The surface this nanobody covers is a helical stretch and an adjoining loop of Ribonuclease P protein component 2, from unclassified Thermoplasmata. It is rich in charged side chains, with a proline and a leucine among them.

Target sequence: MLVIIKEGRRRRYIGFEVKPLKDVCFTKKQIIEEIQKKCPLIFEKDCKEADIYLIKYNDEKGIVRCKHTDKETTIKLLKSINKISNKKVTIETLGTSGTIKSLVRKHIKK

Starting nanobody: QVQLVESGGGLVQAEGSLRLSCLVSGDIDNRHLIGWYRQAPGKQREFVARIIANTDIKYADSVRGRFTISKDNSKKTLYLQMGSLQPEDTAVYYCRLVYYRTYWGQGTQVTVSS

Predicted starting complex, target first:
């Protein structure tokens, strides 16, 4: 039996850090909204259609899931975010992985 | 919530012109993608033209040079000026806006007779 796996269905996880002003905290909802504003500009699709999801956001760090073929484009999306809730930020990527566990181990924790 | 209402369709002879309008209810951020698609009888809906961020314009190859997309943010209206119309342009034309979600209008019929 031949099993055909579409390459665009494989997932990639991108760790990122929000570099805000010293005492600024953002909610996961605020981060989602900024990502959602970028999906049409970057992907010509809403985030649901583009399969872009914020998996986790805590302590200025987060994880975005995308199709593995969209890794570089998703990094471009994240880096295009220069404000969250009208406050200036810089977003830096921390690394990518095919699993959340590996991403956290290699690039987020420790 | 966002609503899209198309108008300006109708019956026109080949080589004629029409201007379609799409009125958008709700706030439009200039970072939105807004554009036109069409669906002819028995065919899949296909891309016609779109604008991103008021300045990035793209056309389908089949309409480039004949159709012009534009918008007026103060009137919250997207336009499609269609010239040199051919029977193959006969379709229902849909306005599409992409923001947090994708929104579609109900469409306006364009019929080009020989």
């Amino acid at each position: 039996m031949l099993v055909i796996i579409k390459e665009g269905r494989r997932r990639r996880y991108i760790g990122f850090e929000v570099k805000p002003l010293k005492d600024v905290c953002f909610t996961k909802k605020q981060i989602i909204e900024e990502i959602q504003k970028k999906c049409p500009l970057i992907f010509e699709k809403d985030c649901k259609e583009a399969d872009i999801y914020l998996i986790k956001y805590n302590d200025e760090k987060g994880i975005v899931r995308c199709k593995h073929t969209d890794k570089e484009t998703t990094i471009k999306l994240l880096k295009s975010i220069n404000k969250i809730s009208n406050k200036k930020v810089t977003i830096e990527t921390l690394g990518t992985s095919g699993t959340i566990k590996s991403l956290v181990r290699k690039h987020i924790k420790k | 919530q966002v609503q899209l209402v198309e108008s300006g369709g109708g019956l026109v002879q080949a080589e004629g012109s029409l201007r379609l309008s799409c009125l958008v209810s709700g706030d439009i951020d200039n970072r939105h993608l807004i554009g036109w698609y069409r669906q002819a009888p028995g065919k899949q809906r296909e891309f016609v033209a779109r604008i991103i961020a008021n300045t990035d314009i793209k056309y389908a190859d089949s309409v480039r040079g004949r159709f012009t997309i534009s918008k007026d943010n103060s009137k919250k209206t997207l336009y499609l000026q269609m010239g040199s119309l051919q029977p193959e342009d006969t379709a229902v034309y849909y306005c599409r806006l992409v923001y947090y979600r994708t929104y579609w209008g109900q469409g306006t019929q364009v019929t080009v007779s020989s």

All structures and binding outcomes here are computed predictions, not measurements. Numbering runs sequentially along each chain, not by an antibody scheme. Every mutation is in the binder and is made on the baseline, the best design so far.

## Variant 1: Thr102

Problem: Thr102, in the binder's CDR3 loop, hydrogen-bonds to target Asp46 and Glu49. Can the similarly shaped Thr102→Val stand in?

Solution: The predicted loss is large, and the nanobody can no longer be placed reliably. Valine has a methyl where threonine has a hydroxyl, which suggests that these acidic partners need a hydrogen-bond donor.

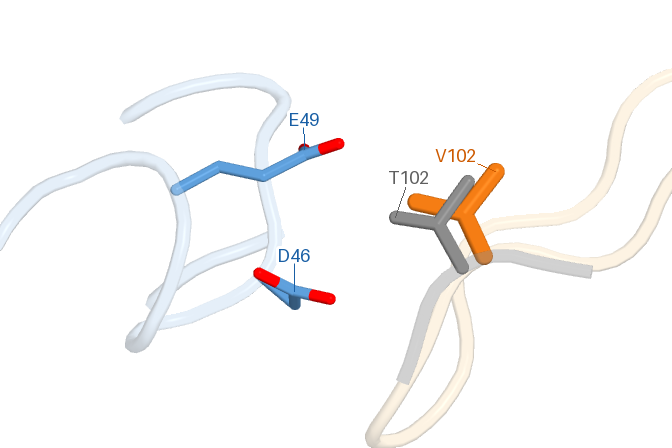
Thr102→Val, with the old side chain gray, the new one orange, and target Asp46 and Glu49 blue. Each close-up shows one of several predicted models, with close polar atoms joined by dashes; the text follows the consensus of the predictions, so the two can differ.

## Variant 2: Arg31, Val98, Tyr100

Problem: Arg31 in CDR1 sits near the like charge of target Lys37. In CDR3, Val98 rests on target Pro40, Lys45 and Asp46, and Tyr100 on Gln36 and Lys37. What do Arg31→Lys, Val98→Leu and Tyr100→Phe do together?

Solution: The calculation disfavors them. Lys31 reaches target Leu41, Leu98 keeps valine's partners, and Phe100 adds target Glu33, so the contacts do not explain the loss.

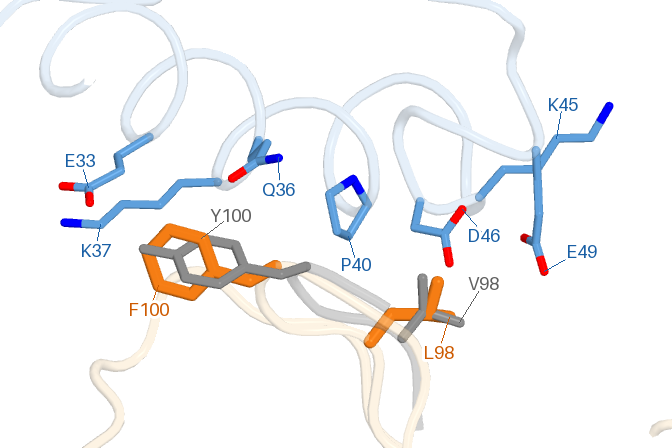
Val98→Leu and Tyr100→Phe, with target residues including Glu33, Lys37 and Pro40.

## Variant 3: Leu33, Arg96

Problem: Leu33 in CDR1 leans on target Glu44, while Arg96 in CDR3 forms a salt bridge with target Glu49. How does Leu33→Phe with Arg96→Leu fare?

Solution: It brings a large predicted loss, with no dependable binding arrangement. The missing charge, crowding by the ring, or both could be responsible.

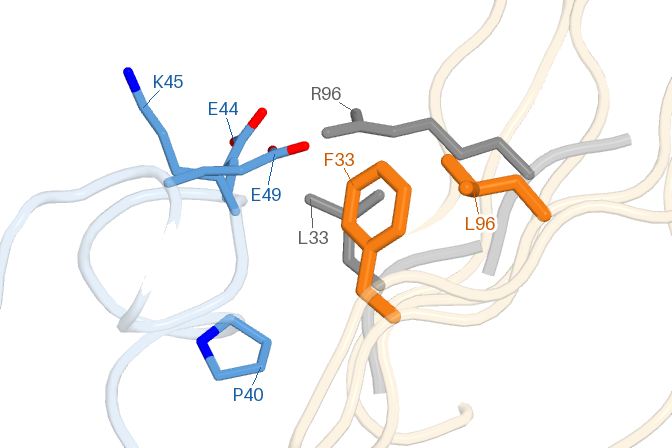
Leu33→Phe and Arg96→Leu beside target Pro40, Glu44, Lys45 and Glu49.

## Variant 4: Leu33

Problem: What if Leu33→Ala shortens the side chain lying against target Glu44?

Solution: A loss is predicted. Ala33 only grazes target Pro40, and although binder Arg31 now meets target Lys37, that probably cannot replace leucine's packing.

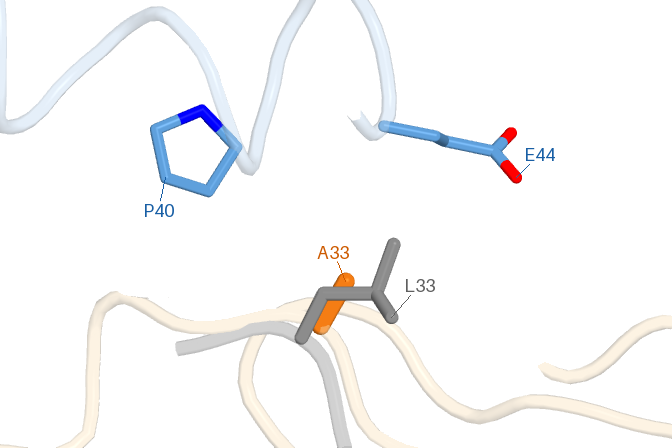
Leu33→Ala near target Pro40 and Glu44.

## Variant 5: Arg31, Arg50, Tyr100

Problem: Arg50 in CDR2 makes a salt bridge with target Glu44. Arg31 lies near target Lys37, and Tyr100 touches both that lysine and Gln36. What follows from Arg31→Lys, Arg50→Ile and Tyr100→Phe?

Solution: The prediction is essentially unchanged. Lys31 and Phe100 keep the same neighbors, and Ile50 still touches Glu44. Binder Lys58 takes up a salt bridge with that glutamate, possibly compensating for the arginine.

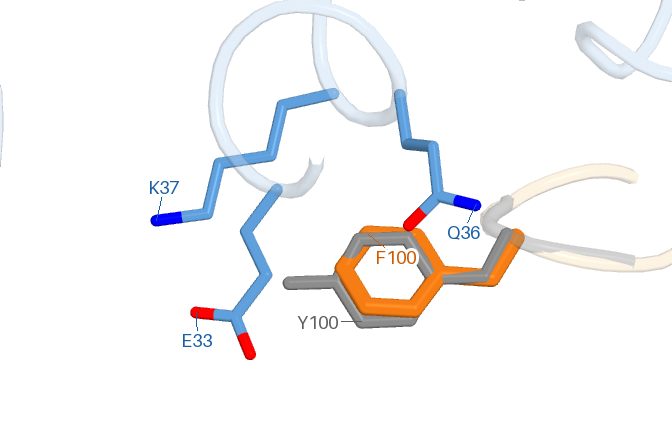
Tyr100→Phe beside target Glu33, Gln36 and Lys37.

## Variant 6: Arg31

Problem: Arg31 still holds a positive charge near target Lys37. What happens when Arg31→Glu reverses it?

Solution: This is a predicted gain, and Glu31 enters the baseline. It lies against target Leu41 without forming a salt bridge, so the likely benefit is relief from repulsion.

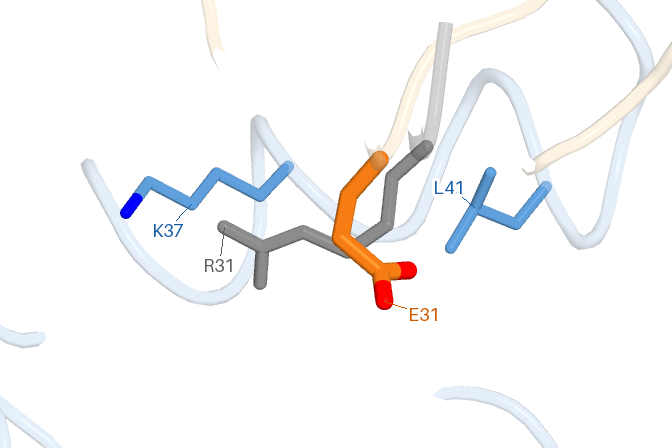
Arg31→Glu with target Lys37 and Leu41.

## Variant 7: Glu31

Problem: Glu31 touches the nonpolar target Leu41. How does Glu31→Phe compare?

Solution: The calculation has no real preference, so Glu31 stays. Phe31 contacts both Lys37 and Leu41 of the target. That such different side chains do about equally well suggests that shedding the positive charge is what matters.

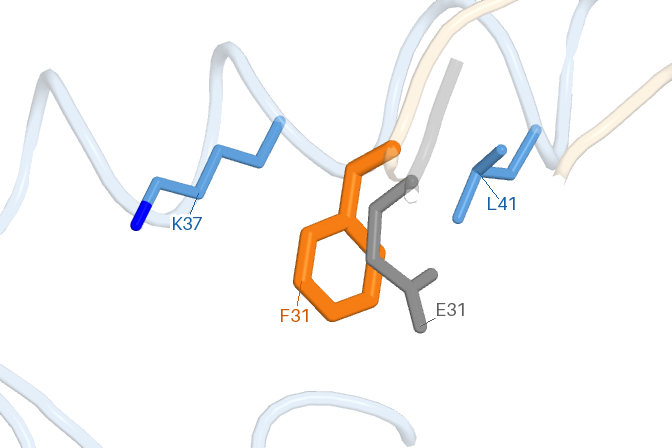
Glu31→Phe with target Lys37 and Leu41.

## Variant 8: Thr55, Val98, Tyr100

Problem: Thr55 in CDR2 has no lasting target contact. Val98 meets target Pro40, Lys45 and Asp46, and Tyr100 meets Gln36 and Lys37. What comes of Thr55→Ser, Val98→Leu and Tyr100→Phe?

Solution: The trio is favored by the calculation and joins the baseline. Phe100 adds target Glu33, Leu98 keeps Pro40 and Lys45, and Ser55 stays clear. Hydrogen bonds from binder Arg96 to the target's Glu44 backbone and from binder Thr102 to target Glu49 disappear. Both CDR3 mutations also occur in the disfavored variant 2, so their value may depend on position 31 or 55.

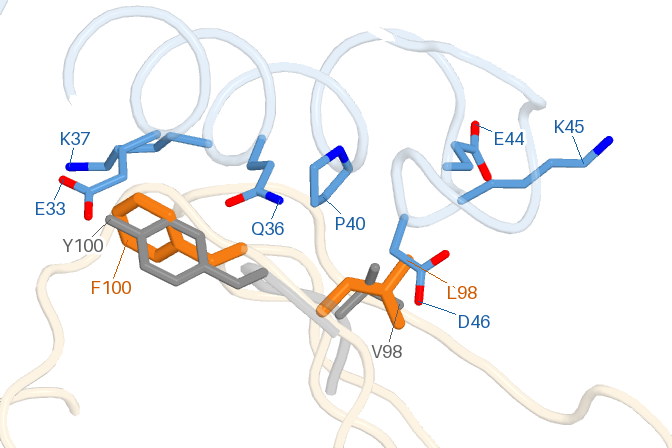
Tyr100→Phe and Val98→Leu, with target residues including Glu33, Lys37, Pro40 and Lys45.

## Variant 9: Arg50, Phe100

Problem: Arg50 pairs with target Glu44, and Phe100 covers target Glu33, Gln36 and Lys37. Where do Arg50→Ile and Phe100→Leu lead?

Solution: They lead to a large predicted loss. Ile50 hardly reaches Glu44, and Leu100 gives up Glu33, although binder Glu31 and Lys58 gain salt bridges to target Lys38 and Glu44, respectively. Since variant 5 tolerates Ile50, the missing ring is the likelier cause, though the backgrounds differ.

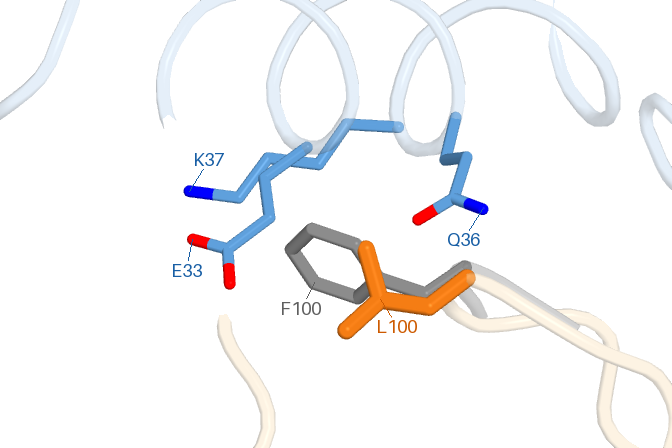
Phe100→Leu beside target Glu33, Gln36 and Lys37.

## Variant 10: His32, Leu33, Ile52

Problem: His32 in CDR1 brushes target Leu41, Leu33 meets target Glu44, and Ile52 in CDR2 touches both. What is the effect of His32→Leu, Leu33→Met and Ile52→Arg?

Solution: The set is strongly disfavored by the calculation, and no convincing complex emerges. A long, charged arginine may fit poorly beside Leu41, but the three effects cannot be separated.

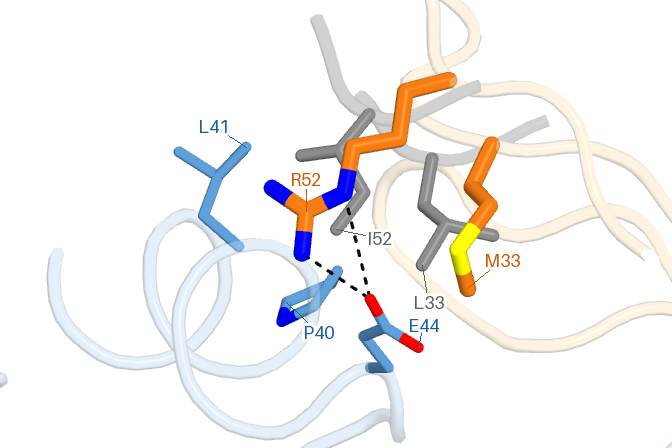
Ile52→Arg and Leu33→Met near target Pro40, Leu41 and Glu44.

## Variant 11: Leu33

Problem: Leu33→Val puts a shorter branched side chain where leucine meets target Glu44. Does it help or hurt?

Solution: The result is a predicted loss. Val33 contacts target Pro40 instead, and binder Ile52 loses target Leu41, so packing probably loosens locally.

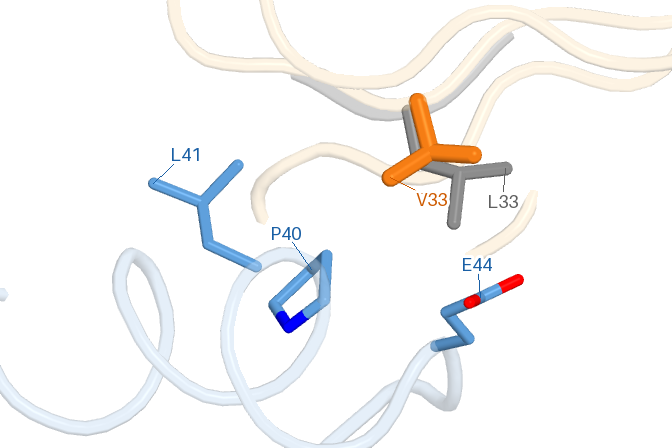
Leu33→Val near target Pro40, Leu41 and Glu44.

## Variant 12: Asp29, Leu98

Problem: In this baseline, Asp29 in CDR1 forms a salt bridge with target Lys37, and Leu98 sits against target Pro40 and Lys45. What about Asp29→Met with Leu98→Tyr?

Solution: A large loss is predicted, leaving the nanobody's placement uncertain. Methionine cannot form the salt bridge, and tyrosine may be too bulky; either could account for it.

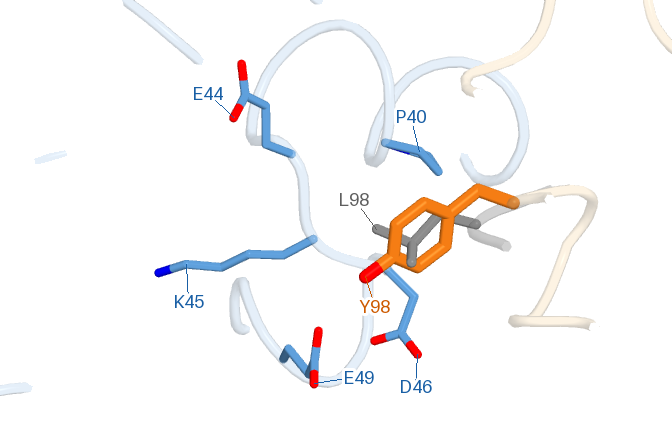
Leu98→Tyr among target Pro40, Glu44, Lys45, Asp46 and Glu49.

## Variant 13: Asp29, Tyr99

Problem: Asp29 pairs with target Lys37, while Tyr99 in CDR3 skims that lysine and Pro40. How do Asp29→Gly and Tyr99→Phe turn out?

Solution: The calculation heavily disfavors them. Gly29 makes no persistent contact and Phe99 just reaches Pro40, while binder Glu31 settles on target Leu41. The lost salt bridge is again a suspect, though glycine's flexibility or the missing hydroxyl may contribute.

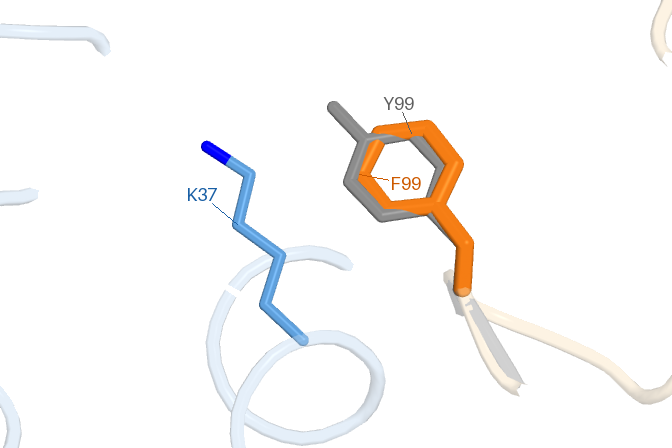
Tyr99→Phe beside target Lys37.

## Variant 14: Asn54

Problem: Asn54 in CDR2 makes no stable contact with the target. What does Asn54→Glu do?

Solution: It produces a large predicted loss. Glu54 has no regular partner either, so contacts offer no explanation. An altered loop shape or longer-range repulsion is possible.

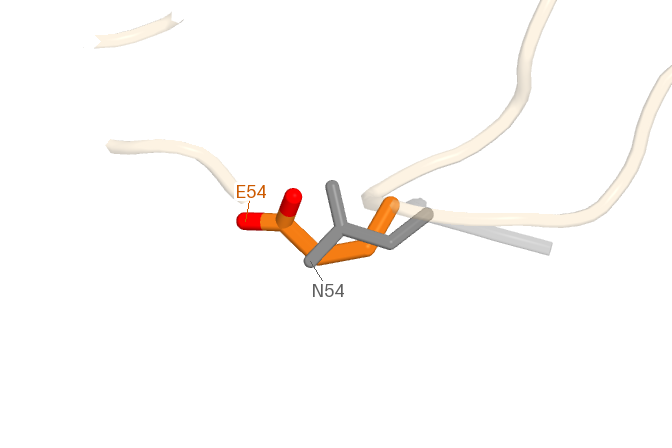
Asn54→Glu, with no target residue near enough to draw.

## Variant 15: Arg50, Tyr99

Problem: Arg50 bridges to target Glu44, and Tyr99 lightly touches target Lys37 and Pro40. What results from Arg50→Met and Tyr99→Gly?

Solution: This pair is sharply disfavored by the calculation. Met50 loses steady contact, and Gly99 grazes target Gln36 and Pro40. Binder Lys58 and Arg96 gain salt bridges, but Asp29 loses its own, Ile52 leaves target Leu41, and Thr102 loses its backbone hydrogen bond to target Asp46. Such scattered changes suggest a shifted interface, perhaps because glycine loosens CDR3.

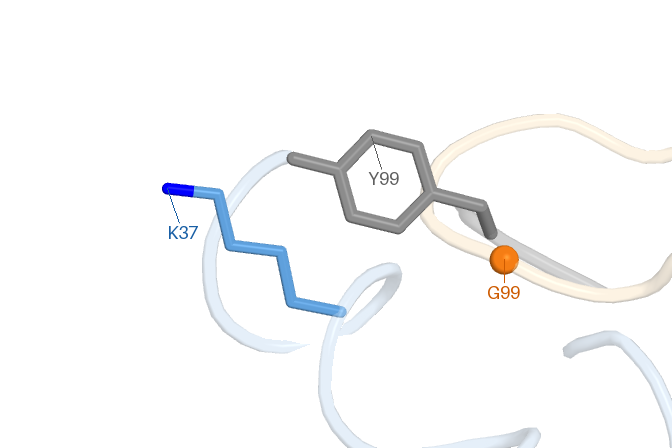
Tyr99→Gly beside target Lys37.

## Variant 16: Phe100

Problem: Phe100 lies across target Glu33, Gln36 and Lys37. How does this mixed surface receive Phe100→Arg?

Solution: The mutation gives a predicted loss. Arg100 keeps all three partners and even adds a salt bridge with Glu33. The cost of drawing a charge out of water, close to Lys37, may outweigh that pairing.

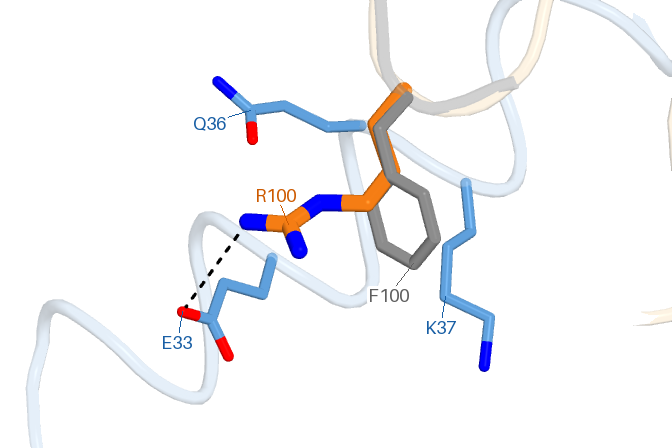
Phe100→Arg with target Glu33, Gln36 and Lys37.

## Variant 17: His32, Leu33

Problem: His32 grazes target Leu41, and Leu33 rests on target Glu44. What happens when His32→Tyr accompanies Leu33→Val?

Solution: The pair yields a predicted gain and becomes part of the baseline. Tyr32 only brushes Leu41, Val33 meets target Pro40, and binder Glu31 gains target Lys37. Binder Ile52 loses Leu41, and Arg96 its salt bridge to target Glu49. Because Leu33→Val alone is disfavored on the same baseline, tyrosine makes the difference. Its faint contact does not show why; it may help shape CDR1.

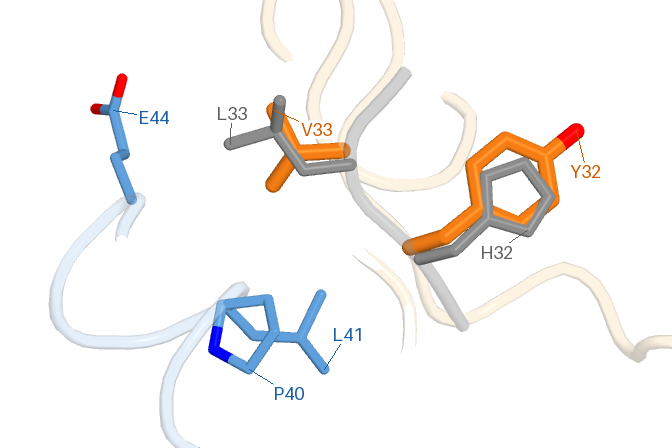
Leu33→Val and His32→Tyr near target Pro40, Leu41 and Glu44.

## Variant 18: Tyr32, Phe100, Thr102

Problem: Tyr32 skims target Leu41, Phe100 spans target Glu33, Gln36 and Lys37, and Thr102 hydrogen-bonds to target Asp46. How do Tyr32→Phe, Phe100→Val and Thr102→Gln fare?

Solution: The predicted loss is large. Phe32 still skims Leu41, Val100 retains only Gln36, and Gln102 scarcely reaches Asp46. Binder Glu31 leaves Lys37 and, along with Ile52, meets Leu41. The lost ring and hydrogen bonds are plausible causes, consistent with variants 9 and 1.

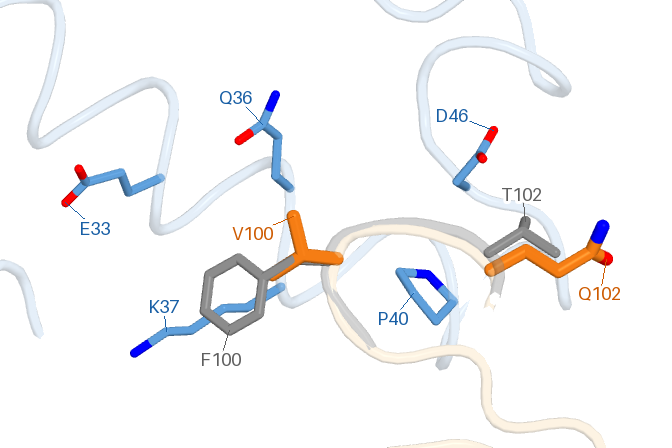
Phe100→Val and Thr102→Gln with target Glu33, Gln36, Lys37, Pro40 and Asp46.

## What the target wants

The best design is variant 17, a large predicted gain over the start, with a confidently modelled interface. It carries Arg31→Glu, His32→Tyr, Leu33→Val, Thr55→Ser, Val98→Leu and Tyr100→Phe.

Final nanobody: QVQLVESGGGLVQAEGSLRLSCLVSGDIDNEYVIGWYRQAPGKQREFVARIIANSDIKYADSVRGRFTISKDNSKKTLYLQMGSLQPEDTAVYYCRLLYFRTYWGQGTQVTVSS

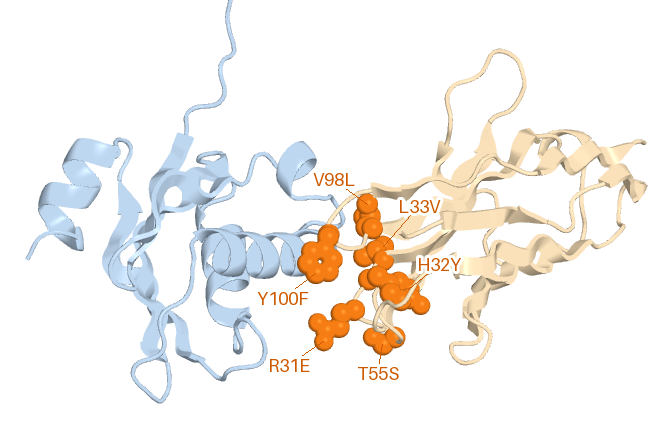
The final complex, with the target pale blue, the binder pale orange, and side chains that differ from the start as orange spheres.

In the binder's CDR3, the predictions favor an aromatic ring at 100 across target Glu33, Gln36 and Lys37, a medium aliphatic side chain at 98 against target Pro40, Glu44 and Lys45, and threonine at 102 to hydrogen-bond with target Asp46.

In CDR1, they favor an acidic or neutral residue at 31, and valine at 33 when tyrosine occupies 32. The best design also keeps salt bridges from binder Asp29 to target Lys37 and from binder Arg50 to target Glu44, with binder Ile52 against that same glutamate, although none of these three is mutated alone.

The predictions argue against positive charge at 31 or 100, alanine at 33, glutamate at 54 and valine at 102. They also caution against trusting an added salt bridge by itself, or judging a mutation apart from its neighbors.